Mutating a helical minibinder against YlbF

The starting design is a 76-residue minibinder that lays two helices against the cell fate regulator YlbF from Ignavigranum ruoffiae. All structures and changes in binding described here are computed, and none has been measured.

Target sequence: MNNNIYDTANQLERDLRNLESYQALKAIMTEIHNNAQSADLFSDYRKQTQAYQQKILKAEQVTEEELAQLQDLTDKVKKDPLINKLMQEEQRVSQVIHDIYGMINRPLEELYRFDS

Starting design: SKKELRKIIMKELRPIRKLAKKMKEEIKEVEEENEDNDGPGEEIPKISFIRRKYARKIIRLTDNAFYKIFRLSDDD

On binder helix 1, L5, I9 and L13 cover target Y52, L67, L70, Q71 and T74, while R6 pairs with target E64. On helix 2, I59, T62 and D63 hydrogen-bond to target Q53, F66 rests against target T49, Y52 and L70, and F70 meets target V77, K78, N84 and M87. Each candidate is built from and compared with the best design so far, called the reference.

The first candidate, I9V/F49Y/F66Y, scores far below the start. It shortens I9 and adds hydroxyls to F66 and to F49, which lay against target E109 and Y112. Burying a hydroxyl at position 66 could be costly, but the complex is too uncertain to show the cause.

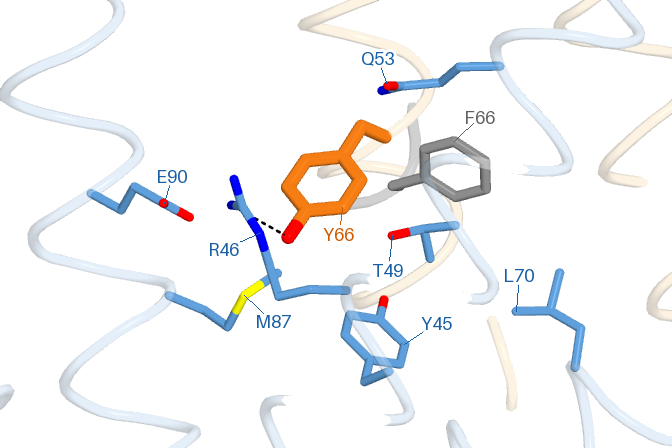
F66Y near target T49, L70 and M87, with the old side chain gray, the new one orange and target residues blue. Throughout, dashed lines are the polar contacts of just the one model drawn; some don't hold up in repeat predictions, and the text doesn't count them.

K24H/S73A comes out ahead in the prediction. On helix 1, H24 hydrogen-bonds to the backbone of target L57 and leans on K58, where lysine bonded to the K58 backbone and touched A59. On helix 2, A73 only grazes the target, though alanine may favor the helix. Either could contribute, and both enter the reference.

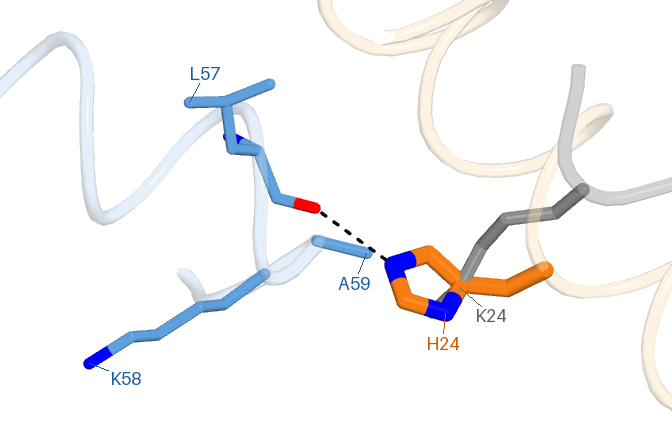
K24H beside target L57, K58 and A59.

K2R/R60F scores about level with the reference. R2 keeps its backbone bond to target Q71, while its longer side chain adds a hydrogen bond to the target A68 backbone and a salt bridge to D72. F60 covers target Q95 as well as H98. The added contacts bring no clear predicted gain, so the pair is set aside.

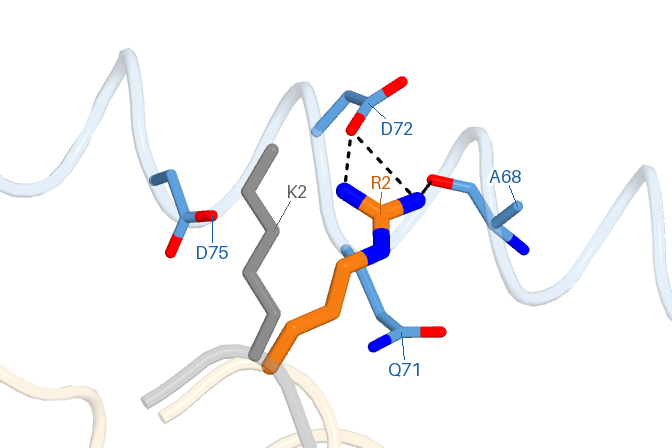
K2R with target A68, Q71 and D72.

R6N/I9F/H24Y is expected to hurt greatly. F9 keeps the partners of isoleucine, and Y24 retains the bond to target L57. The short, neutral N6, however, gives up the salt bridge to target E64 and most of the packing on L67 and Q71, making it the likeliest cause.

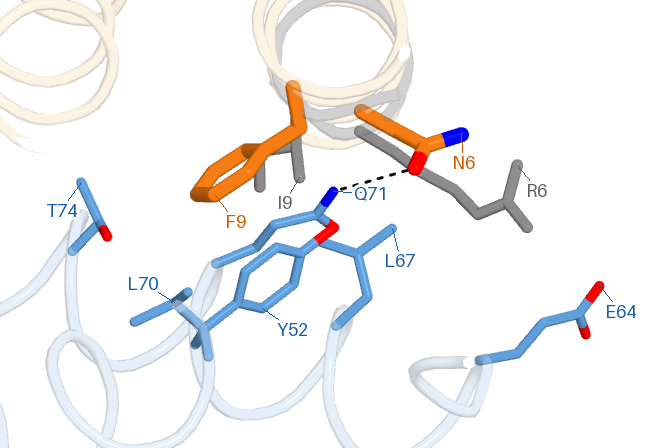
I9F and R6N among target E64, L67, L70 and Q71.

F66L/I69L is far inferior by the score. L66 still reaches target T49 and L70 but loses Y52, while position 69 only brushes target T74 with either side chain. Some helix 1 packing also slips. The phenylalanine ring probably fills this hydrophobic patch in a way leucine cannot.

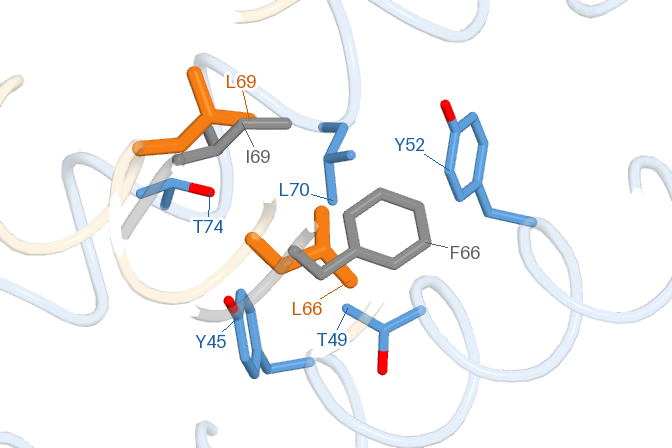
F66L and I69L near target T49, Y52, L70 and T74.

With R6E/R56A/F66V, the design falls far behind in the prediction and cannot be placed reliably. E6 would put a negative charge beside target E64, and V66 removes the ring next to target Y52. Both seem more damaging than trimming R56, which only skimmed target Y101 and E109.

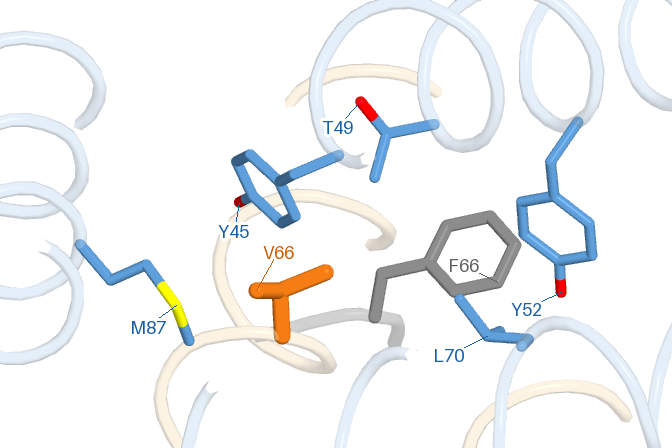
F66V with target T49, Y52 and L70.

F66L/F70V is predicted to be very harmful. Aromatic rings a turn apart on helix 2 become smaller aliphatic groups, and no dependable arrangement emerges. F66L has already appeared in a large loss, so this says little about valine at the patch around target V77 and M87.

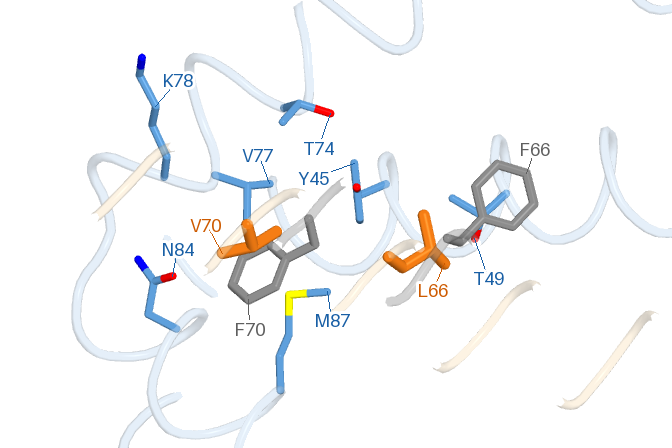
F70V and F66L near target T49, V77, K78 and M87.

T62Y/A73N scores far below the reference. The small T62 bonded to target Q53 beside I56, where tyrosine may not fit, and asparagine suits a helix less well than the lightly contacting A73. Without a trustworthy model of the complex, both explanations are tentative.

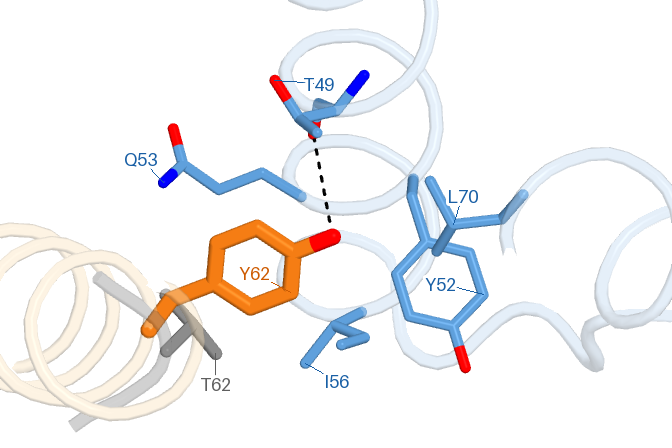
T62Y beside target Y52, Q53 and I56.

K11R/I59L/F66L is expected to hurt badly. Binder K11 had no lasting contact, whereas I59 lay against target Q53 and L57, where different branching could alter the fit. The new contacts are uncertain, but the recurrence of F66L adds to the suspicion that the ring matters.

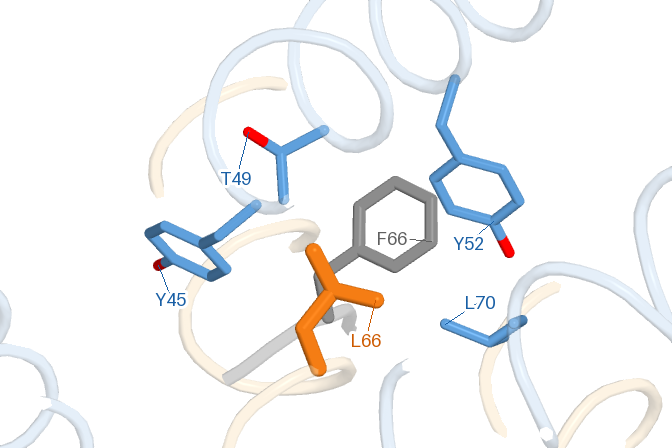
F66L among target Y45, T49, Y52 and L70.

R6L/F70H/R71Y comes out far behind in the prediction, with no settled placement. It removes the charge facing target E64, puts a polar ring by target V77 and M87, and replaces R71, whose backbone bonded to target K78. These possible costs cannot be separated.

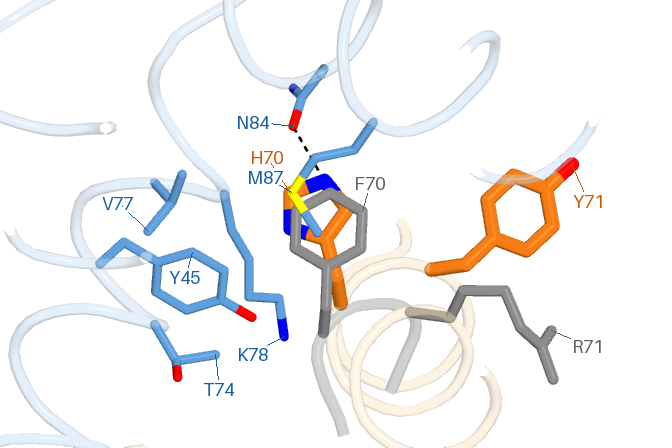
F70H and R71Y near target V77, K78 and M87.

K2R/F70V/D74G scores above the reference. R2 again reaches target A68 and D72. V70 keeps target V77, K78 and M87 but loses N84 and its backbone bond to K78. Binder R71 also loses its bond to that lysine, and A73 gains one. G74 just grazes the lysine, where aspartate had no stable contact. A smaller side chain and a flexible glycine may let the helix end settle differently. No mutation can be credited alone, and all three join the reference.

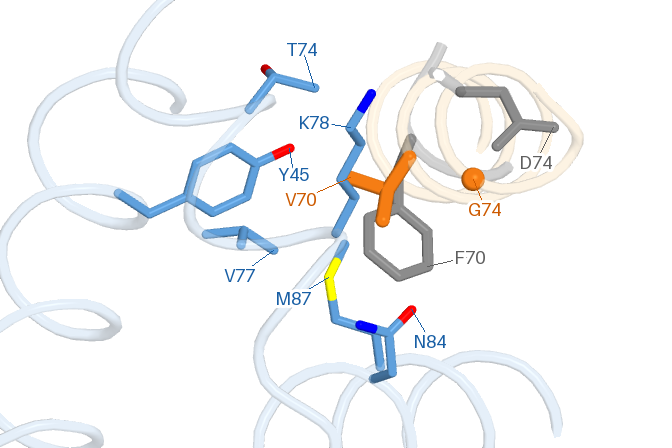
F70V and D74G with target V77, K78, N84 and M87.

I16F/A73K is much inferior by the score. F16 sits more fully on target I56 than isoleucine did, but binder A20 loses that contact and R2 loses its bond to target A68. K73 leaves the target, giving up the backbone bond to K78. Repulsion between the lysines or crowding by the new ring may shift the binder.

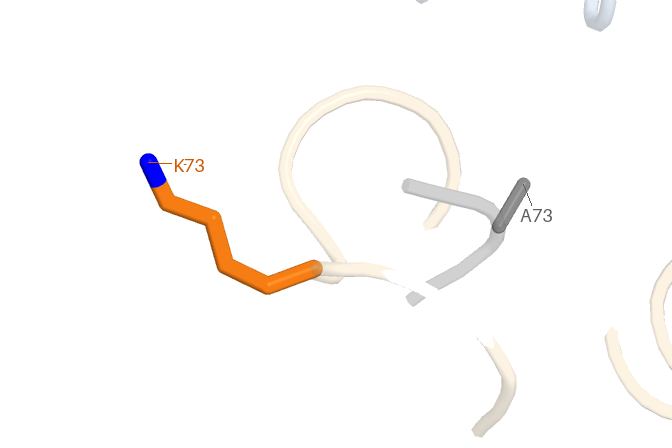
A73K, with the old binder laid onto the new pose and no target residue near enough to draw.

I9Y/M10F/H24Y is predicted to be harmless but no real help, and is not kept. Y9 retains its packing and adds a hydrogen bond to target T74, F10 sits closer on target L67, and Y24 preserves the bond to target L57. Helix 1 appears to have room for these rings, though binder F66 loses target L70, perhaps offsetting the gains.

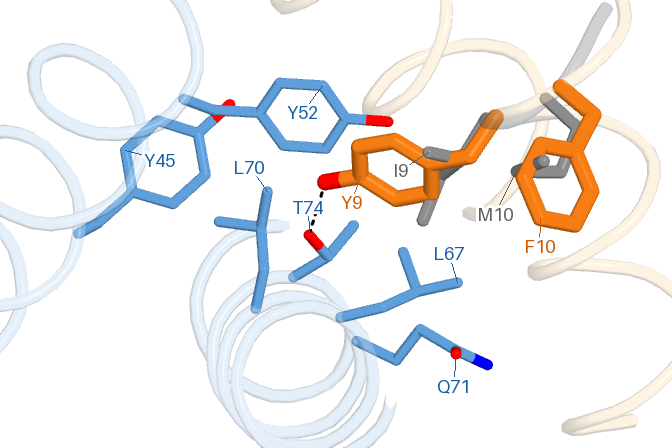
I9Y and M10F beside target L67, L70, Q71 and T74.

R60H/I69L scores below the reference. On helix 2, H60 stays against target H98 but moves its hydrogen bond from there to Q95, and L69 remains marginal beside target T74. Small gains and losses occur elsewhere, and the contacts do not clearly explain the drop.

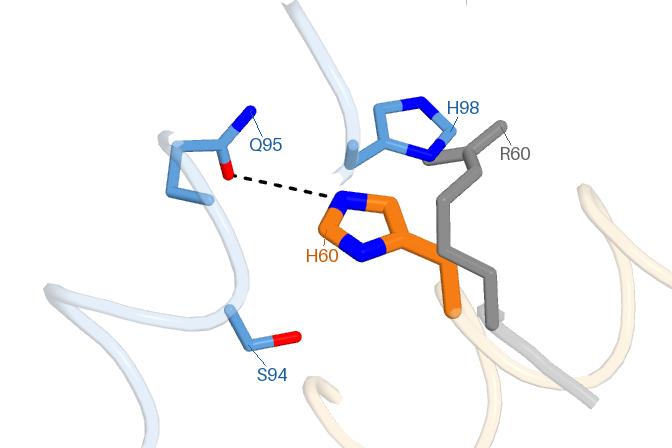
R60H with target S94, Q95 and H98.

H24Q/I58L/G74A is expected to hurt. Q24 loses the bond to the target L57 backbone and the packing on K58, while L58 and A74 keep the contacts of their predecessors. This suggests that a ring suits position 24, although losing glycine's flexibility could also count.

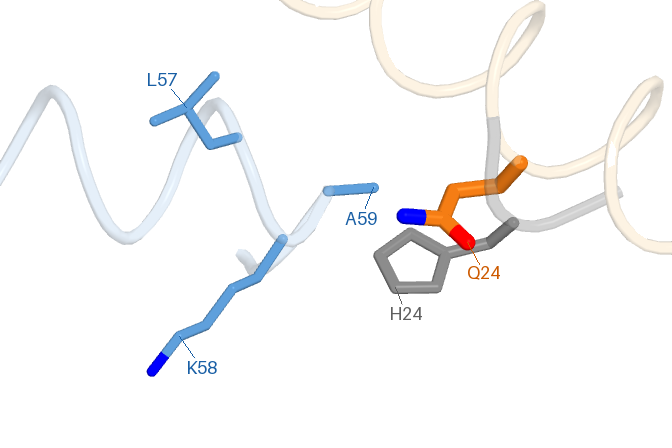
H24Q beside target L57, K58 and A59.

R2L/V70A lands far behind in the prediction. L2 stays on target Q71 but cannot make the polar links to A68 and D72. A70 reaches only target M87, losing V77 and K78. Both ends of the binder give up contacts, and either may drive the decline.

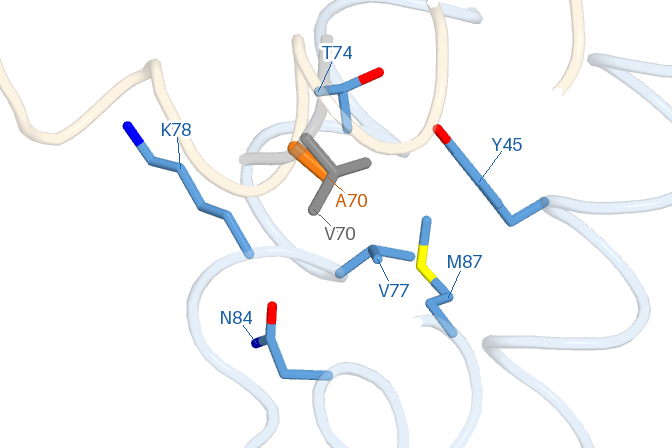
V70A near target V77, K78 and M87.

R2L/D63Y is predicted to be harmful. L2 sheds the same links as before. Y63 bonds to target E90 instead of Q53, and binder T62 also loses its bond to Q53. Disturbing this polar cluster may add to any cost of removing the arginine.

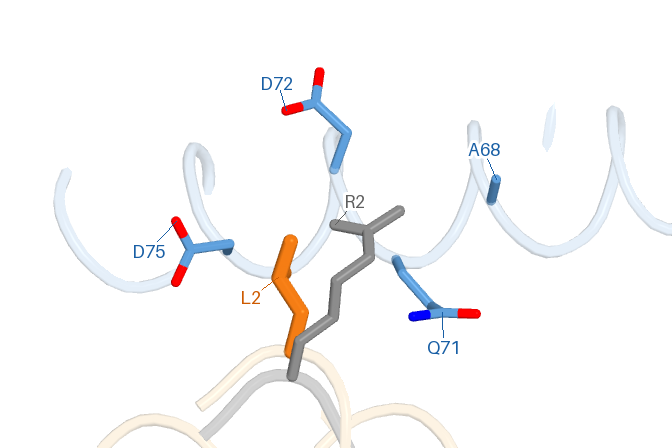
R2L with target A68, Q71 and D72.

K57F/R60F comes out about even in the prediction, and the reference stands. F57 lies on target H98, where lysine only skimmed target S116. F60 trades the hydrogen bond to target H98 for broader packing across S94, Q95 and H98, which may roughly compensate.

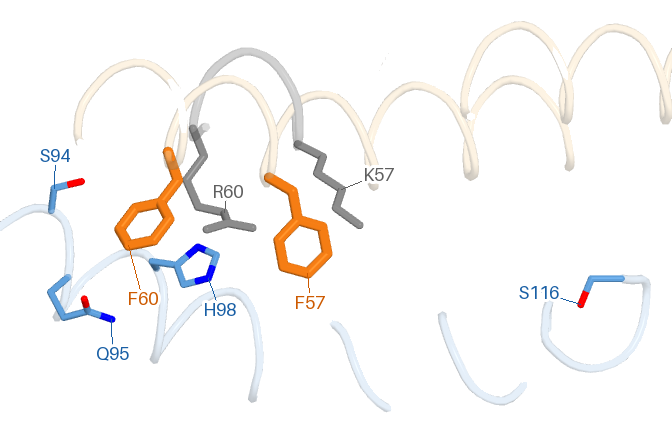
R60F and K57F among target S94, Q95, H98 and S116.

The best design overall is K2R/K24H/F70V/S73A/D74G, which scores far above the start and has a confidently predicted interface.

Final design: SRKELRKIIMKELRPIRKLAKKMHEEIKEVEEENEDNDGPGEEIPKISFIRRKYARKIIRLTDNAFYKIVRLAGDD

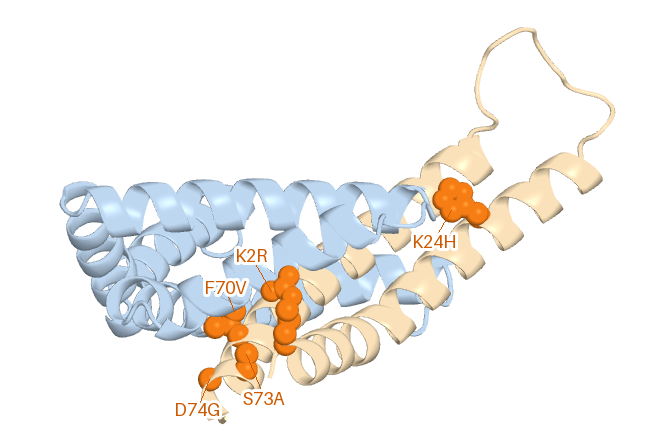
The whole final complex, with the target pale blue, the binder pale orange and side chains that differ from the start as orange spheres.

The predictions favor a hydrophobic core with phenylalanine at binder position 66, against target T49, Y52 and L70. Every candidate replacing it scores far lower, though each carries other mutations too. Binder L5, I9, L13, I59 and Y67 extend the packing. At position 70, valine appears large enough to cover target V77, K78 and M87, while alanine and histidine occur only in large losses.

Around this core, they favor arginines at binder positions 2 and 6 facing target D72 and E64, small polar residues at 62 and 63 for target Q53, and a hydrogen-bonding ring at 24 for the target L57 backbone. Small residues at 73 and 74 suit the approach to target K78. Aromatics at binder positions 9, 10, 57 and 60 can be tolerated without predicted gain. The changes to avoid are removing the salt bridges, altering F66, and adding bulk at positions 62, 63 or 73.